This site posed a mixed chemical problem: an exposed strand offered backbone hydrogen bonds, but its greasy side chains, like those of the nearby helix, lay among arginines and lysines. A binder had to cover hydrophobic surface while accommodating plenty of positive charge. The target was a YkgJ family cysteine cluster protein from a Candidatus Bathyarchaeota archaeon.

Target sequence: MAVRRIIRLLRFKVEFNYPKSVRFRCVKCGLCCGDTKTKTRHIILLKSEADQISKTMLQPISQFAAKIEGREPYIYEMRKRENGKCVYLENNRCNIYKNRPLICRFYPFELSSYGGKYSFQFTEECSGINKGRILRETYFRKIYNLALAKYRRITESSRRI

Starting 84-residue minibinder: QDYMKSVNYQLEVEISFGDKTLYAQVLVALDENGLYDVLVDALDENGNYIEDFEDIAELLKTRKEAREFIEKKFDEVEELLKKQ

The two are predicted to dock like this:
């Protein structure tokens, strides 16, 4: 039975700016996974992200996250241990690494929007900045596409969040 | 810090076997030095990315190399489709 291919040109509707020459490699320092001396970390979750973690870890959402308001489409926030670190961080390793929320997958980057233009920003607090290879456009497109897939229903119809 | 504007578009290829369908998404980026970066991903019939399929080839010197990488990845989508 023959395989058929149908080619469609799908144009990206959203362009973004990204840092030309930033180096980054995760060095497993754990800074992204909780509070630091100077900052409170808020790991906010989409409903779909909380559902996926719940399914994978076989834990109800209330066990690992609290419901929040005012940050839609994010409606949950990851719980922290008494030491201010994410409940899923153990020995500087994330127990849900393959199912990390977008905010964790983006770290140390975040995507900002001004006047309908998107730009990747990053924090130099991450010990992995200035390590590893220069990140190329494919890196930023990869994490942007992941976010787009999670937002596609809400983002396509949303007026403002 | 210098910033670059993303300027690329994406191809989507529908690949069918019987009544089963998967999609491949291809980004081709050409950098300021004339080198190609290619990202290929796969999606199921509902538009969800297939876990662990994504592949990237960077700093390819020619369009032919980029095309060969893409065709290799399309063959992998076809293999997934046949195994469903």
């Amino acid at each position: 039975m023959a395989v058929r291919r149908i080619i469609r040109l799908l144009r990206f509707k959203v362009e973004f700016n990204y840092p030309k020459s930033v180096r980054f490699r995760c060095v497993k320092c754990g800074l992204c996974c909780g509070d630091t001396k100077t900052k409170t970390r808020h790991i906010i979750l989409l409903k779909s992200e909380a559902d996926q973690i719940s399914k994978t870890m076989l834990q109800p959402i209330s066990q690992f996250a609290a419901k929040i308001e005012g940050r839609e489409p994010y409606i949950y926030e990851m719980r922290k241990r008494e030491n201010g670190k994410c409940v899923y961080l153990e020995n500087n390793r994330c127990n849900i690494y393959k199912n990390r929320p977008l905010i964790c997958r983006f770290y140390p980057f975040e995507l900002s929007s001004y006047g309908g233009k998107y730009s990747f920003q990053f924090t130099e607090e991450c010990s992995g900045i200035n390590k590893g290879r220069i990140l190329r456009e494919t890196y930023f497109r990869k994490i942007y596409n992941l976010a787009l897939a999670k937002y596609r229903r809400i983002t396509e119809s949303s007026r403002r969040i | 810090q210098d910033y670059m504007k993303s300027v690329n578009y994406q191809l989507e290829v529908e690949i069918s076997f019987g009544d089963k369908t998967l999609y491949a998404q291809v980004l081709v980026a050409l950098d300021e030095n004339g080198l190609y970066d290619v990202l290929v991903d796969a999606l199921d019939e509902n538009g969800n990315y297939i876990e662990d399929f994504e592949d990237i080839a960077e700093l390819l010197k020619t369009r032919k190399e980029a095309r060969e990488f893409i065709e290799k990845k399309f063959d992998e989508v076809e293999e997934l489709l046949k195994k469903q």

Nothing was measured in a lab; every structure and outcome here was computed.

The first design put phenylalanine in place of the binder's Gln25, and it likely ranked below the starting design as a binder. The glutamine, in the second strand, had made no steady target contact. The ring left the complex without a reliable pose, so the contacts offered no explanation.

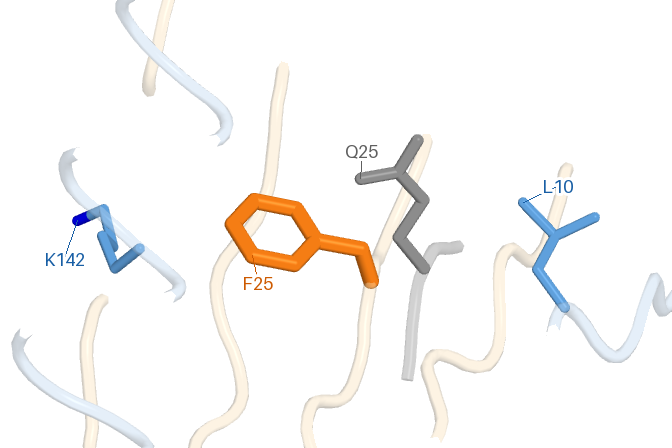
Phenylalanine in place of Gln25 near target Leu10 and Lys142, with the old side chain gray, the new one orange and target residues blue. The close-ups each come from a single predicted structure, whose polar contacts are dashed; a bond that most other predictions lack is treated as absent in the text.

The binder with phenylalanine in place of Leu39 and lysine in place of Glu58 was a weaker predicted hit than the start. Leu39, in the third strand, had rested against target Thr138 and Lys142, and Glu58, in the fourth, against target Arg136. No dependable pose emerged. Crowding or charge repulsion could have been responsible, but neither mutation was tested alone.

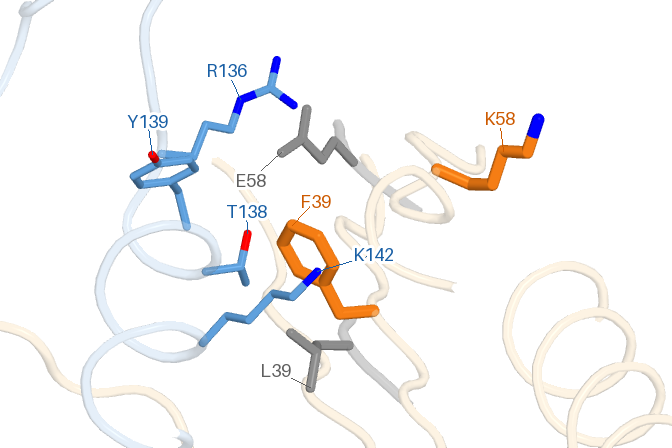
Phenylalanine in place of Leu39 and lysine in place of Glu58, with target Arg136, Thr138, Tyr139 and Lys142.

Glutamate in place of the binder's Met4, together with phenylalanine in place of Leu43, was predicted to compromise binding. Met4, in the N-terminal loop, had paired its backbone with target Tyr18 and leaned on that residue and Lys20. Leu43 had no lasting target contact. Again the pose was uncertain, leaving the cause open.

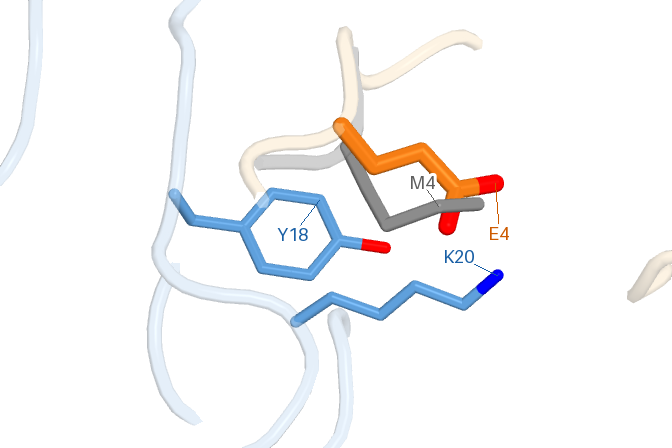
Glutamate in place of Met4, with target Tyr18 and Lys20.

With aspartate in place of Glu32 and arginine in place of Glu71, the binder likely ranked alongside the start, which remained the best design so far. Its loop residue 32 lost a salt bridge to target Lys20, and its helix residue 71 lost one to target Arg5. Both seemed dispensable, the latter perhaps because the binder had other acids facing Arg5.

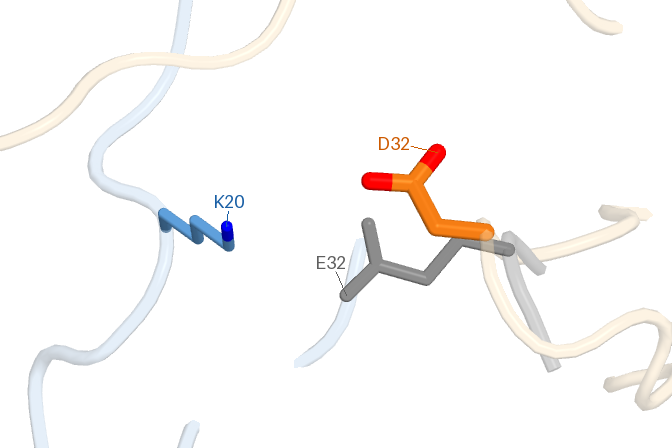
Aspartate in place of Glu32, with target Lys20.

Isoleucine in place of both Tyr3 and Met4 gave a binder predicted to be a comparable hit to the start. Tyr3 had lain along target Asn17, Tyr18 and Pro19 and hydrogen-bonded to Phe120 and Gln121. Neither isoleucine held on to the target, and neighboring backbone bonds vanished too, suggesting that this grip had contributed little.

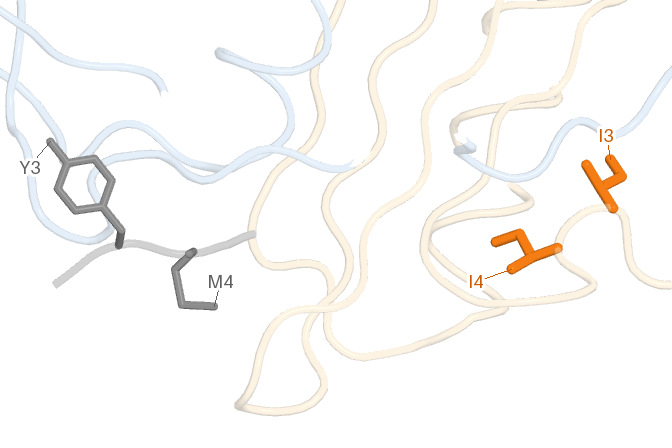
Isoleucine in place of Tyr3 and Met4, with the old binder overlaid on the new pose and no target residue close enough to draw.

Glutamate in place of the binder's Lys5, with lysine in place of Ser6, was predicted to improve binding. Lys5 had formed a salt bridge with target Glu15, and Ser6 had hydrogen-bonded to target Phe16 and Arg141. Neither replacement made a steady contact, but binder Leu27 and Tyr49 reached target Lys142, and binder Glu58 bridged to target Arg133. Releasing the loop may have let the body of the binder settle better. Both mutations were carried forward.

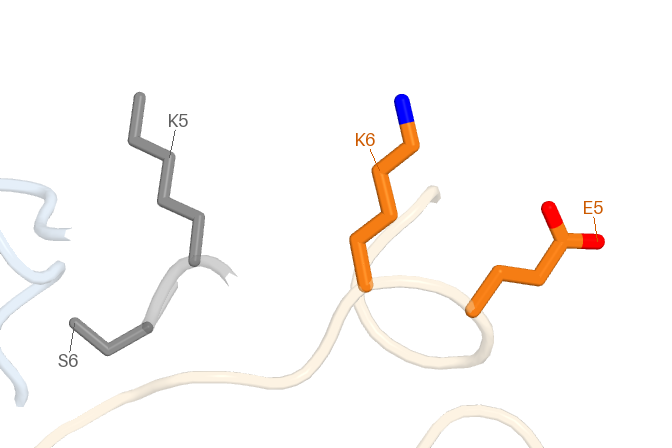
Glutamate in place of Lys5 and lysine in place of Ser6, with the old binder overlaid on the new pose and no target residue near enough to show.

With tyrosine in place of Phe74, the binder likely fell below the best design so far. Either ring, projecting from the binder's helix, lay against target Arg5, so the contacts did not explain the drop. The added hydroxyl may have been awkward to bury.

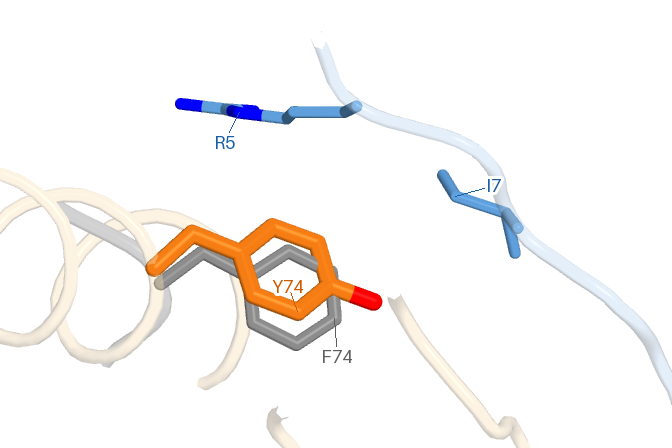
Tyrosine in place of Phe74, with target Arg5 and Ile7.

The binder with phenylalanine in place of Tyr9 and tyrosine in place of Phe53 was a stronger predicted hit, and both mutations stayed. Its first-strand residue 9 touched target Leu9 before and after, while loop residue 53 had no steady target contact either way. A plain ring would suit a leucine neighbor, but the unchanged contacts could not assign the credit.

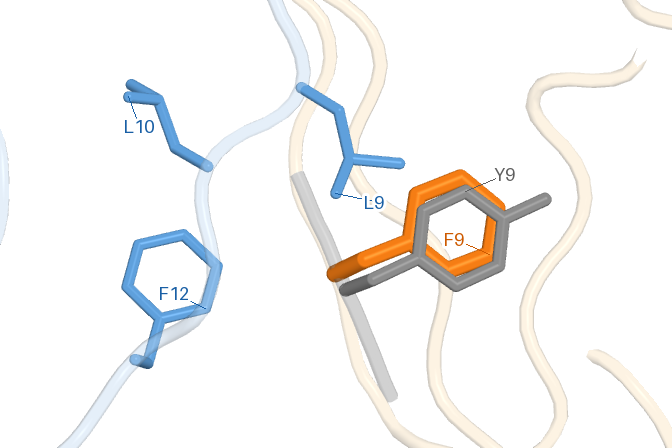
Phenylalanine in place of Tyr9, with target Leu9, Leu10 and Phe12.

Aspartate in place of the binder's Glu5, plus glutamate in place of Leu27, was predicted to compromise binding severely. In the best design so far, Glu5 now touched target Leu9 and bridged to Arg11, while second-strand Leu27 nestled among target Phe12, Thr138, Arg141 and Lys142. The new design had no trustworthy pose. Burying a carboxylate beside Phe12 was a plausible cause, though shortening residue 5 could also have mattered.

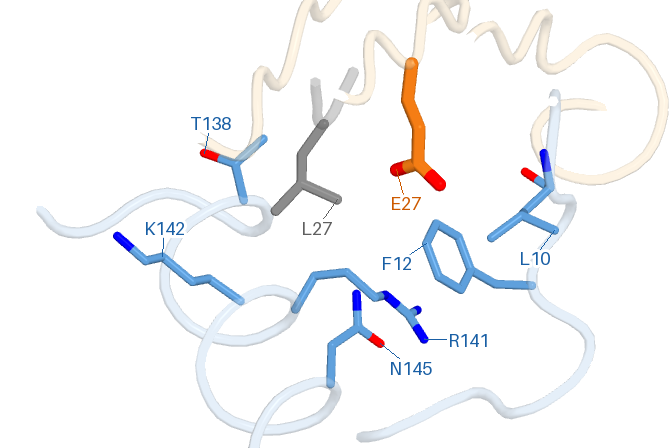
Glutamate in place of Leu27, overlaid on the earlier design's pose, with target Leu10, Phe12, Thr138, Arg141, Lys142 and Asn145.

With isoleucine in place of Leu27 alone, the binder likely ranked above the best design so far, and the mutation was kept. The side chain met the same target residues, while binder Leu59 gained contact with target Arg136 and binder Gln10 stopped packing against target Leu10. Beta-branched residues favor strands, so isoleucine may have presented similar hydrophobic bulk on a steadier backbone.

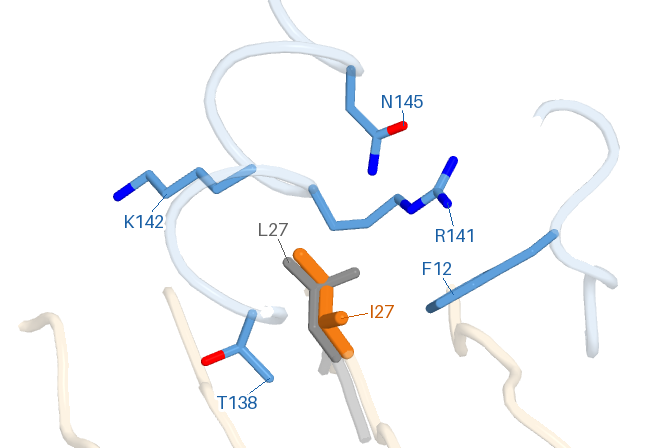
Isoleucine in place of Leu27, with target Phe12, Thr138, Arg141, Lys142 and Asn145.

Asparagine in place of Gln1 and leucine in place of Val13 made the binder a weaker predicted hit. Both old residues had touched target Ile7. The asparagine let go; the first-strand leucine kept that contact and added target Arg5, but binder Glu71 lost its bridge to that arginine. Since that bridge had looked dispensable earlier, the cause remained unclear.

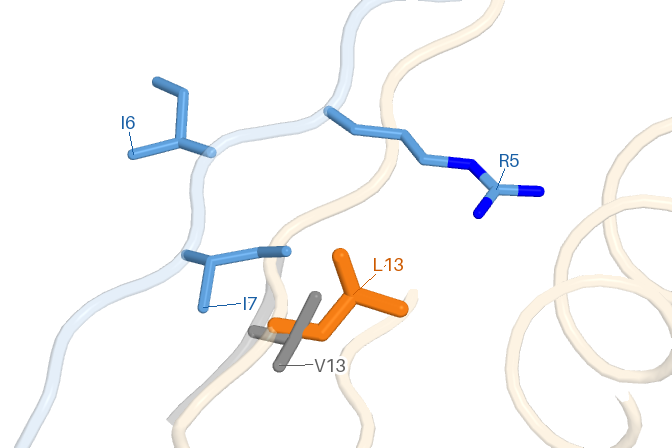
Leucine in place of Val13, with target Arg5, Ile6 and Ile7.

Leucine in place of the binder's Ile27, with isoleucine in place of Val28, was expected to damage binding badly. Residue 27 lost target Phe12, which Val28 had only grazed and Ile28 did not reach. Poorer coverage of that ring may have contributed, although the two mutations shared the result.

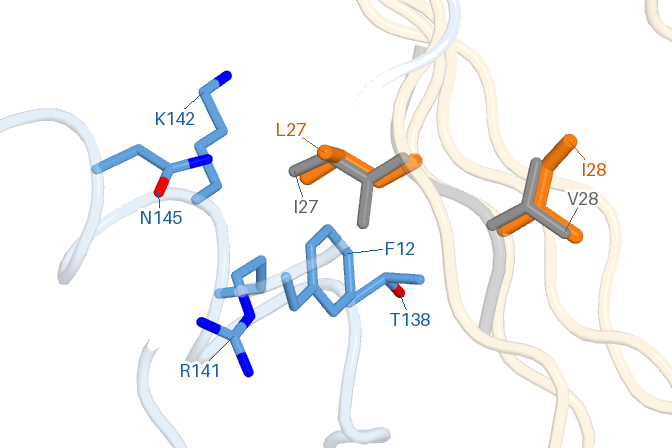
Leucine in place of Ile27 and isoleucine in place of Val28, with target Phe12, Thr138, Arg141, Lys142 and Asn145.

With leucine in place of Tyr49 and phenylalanine in place of Lys82, the binder likely ranked below the best design so far. Its loop residue 49 still met target Lys142 and Leu146, and the new ring on its helix pressed against target Val3, which the lysine had merely brushed. However, binder Lys6 approached target Arg11, a like charge, and binder Gln10 lost target Phe12. No single cause stood out.

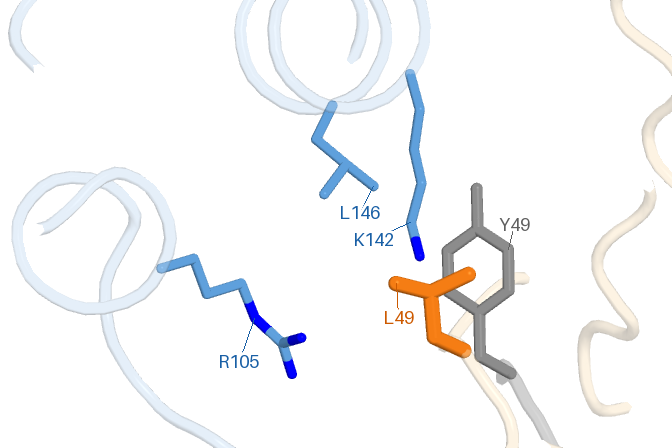
Leucine in place of Tyr49, with target Arg105, Lys142 and Leu146.

The binder with leucine in place of both Glu12 and Ile27 was a weaker predicted hit. Its first-strand residue 12 kept the backbone bond to target Arg8 but lost the salt bridge to it, along with packing against target Leu10. Residue 27 kept its partners. Leucine there had already fared worse than isoleucine, so the bridge's own value stayed uncertain.

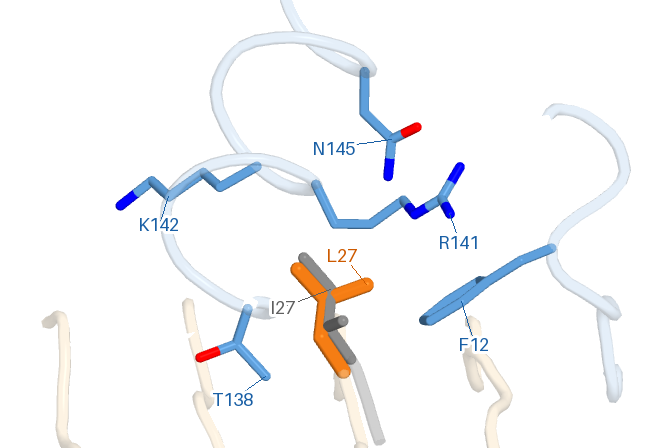
Leucine in place of Ile27, with target Phe12, Thr138, Arg141, Lys142 and Asn145.

Phenylalanine in place of the binder's Tyr49, with glutamate in place of Lys64, was predicted to strengthen binding, and both were retained. The ring kept target Lys142 and Leu146 and added Arg105, while binder Ala29 gained target Phe12. Helix residue 64 made no steady target contact either way. Better ring packing and a more negative binder facing a basic site were both possible reasons.

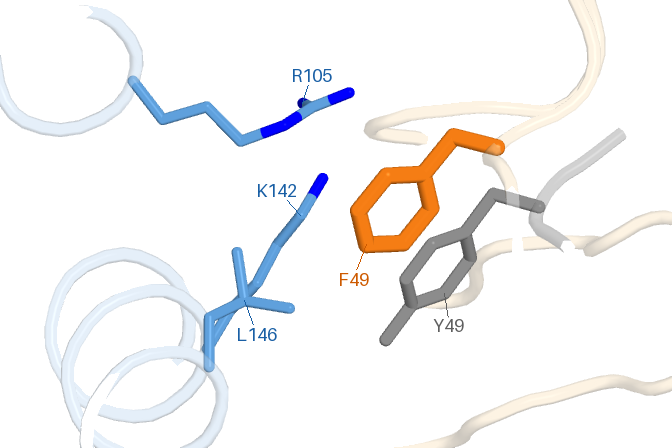
Phenylalanine in place of Tyr49, with target Arg105, Lys142 and Leu146.

With glutamate in place of Leu11 and glutamine in place of Ser16, the binder likely ranked level with the best design so far, and neither mutation was kept. Its residue 11 traded target Ile7 and Leu9 for Ile6. The backbone bond from residue 16 moved from target Arg4 to Val3, and binder Glu12 gained one to target Ile7. The strand pairing apparently slid along at little cost.

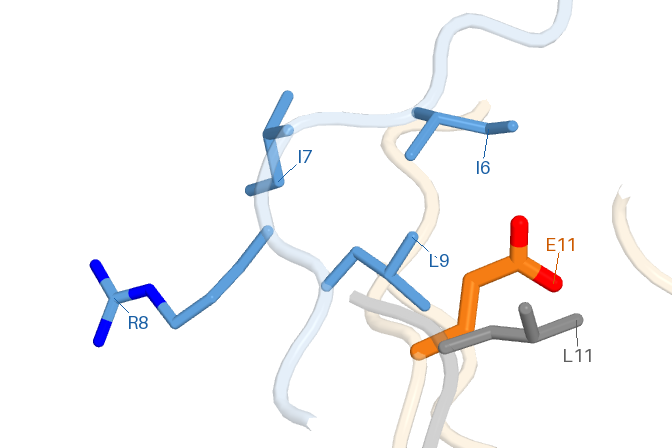
Glutamate in place of Leu11, with target Ile6, Ile7, Arg8 and Leu9.

The best design overall carried Glu5, Lys6, Phe9, Ile27, Phe49, Tyr53 and Glu64. It was predicted to bind far better than the start, with a confidently modelled interface.

Final sequence: QDYMEKVNFQLEVEISFGDKTLYAQVIVALDENGLYDVLVDALDENGNFIEDYEDIAELLKTREEAREFIEKKFDEVEELLKKQ

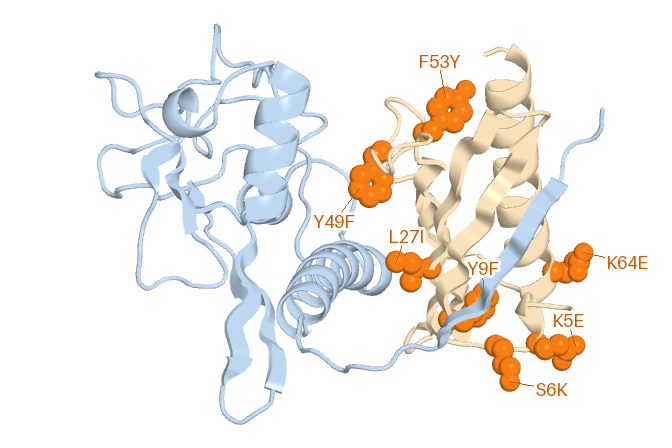
The final complex, with the target pale blue, the binder pale orange and the side chains that differ from the start as orange spheres.

For this target, the predictions favored a paired strand, with the backbone of binder residues 10, 12, 14 and 16 bonded to target Leu10, Arg8, Ile6 and Arg4. Binder Phe9, Leu11 and Val13 covered target Ile7 and Leu9, although position 11 tolerated change. The clearest side-chain preferences, each tested alone, were isoleucine over leucine at binder position 27, against target Phe12 and the adjacent helix, and phenylalanine over tyrosine at 74, against target Arg5. Phenylalanine at 9 and 49 also belonged to favored designs, though always introduced with another mutation.

Around that core, binder acids met the target's bases: Glu12 at Arg8, Asp41 and Glu54 at Lys142, Glu51 at Lys98, Asp55 at Arg133, and Glu71, Asp75 and Glu78 at Arg5. The binder's original N-terminal grip appeared unnecessary. The predictions argued against a ring at binder position 25 and, less certainly because the mutations came in pairs, against charge at 27 or extra bulk at 13, 28 and 39.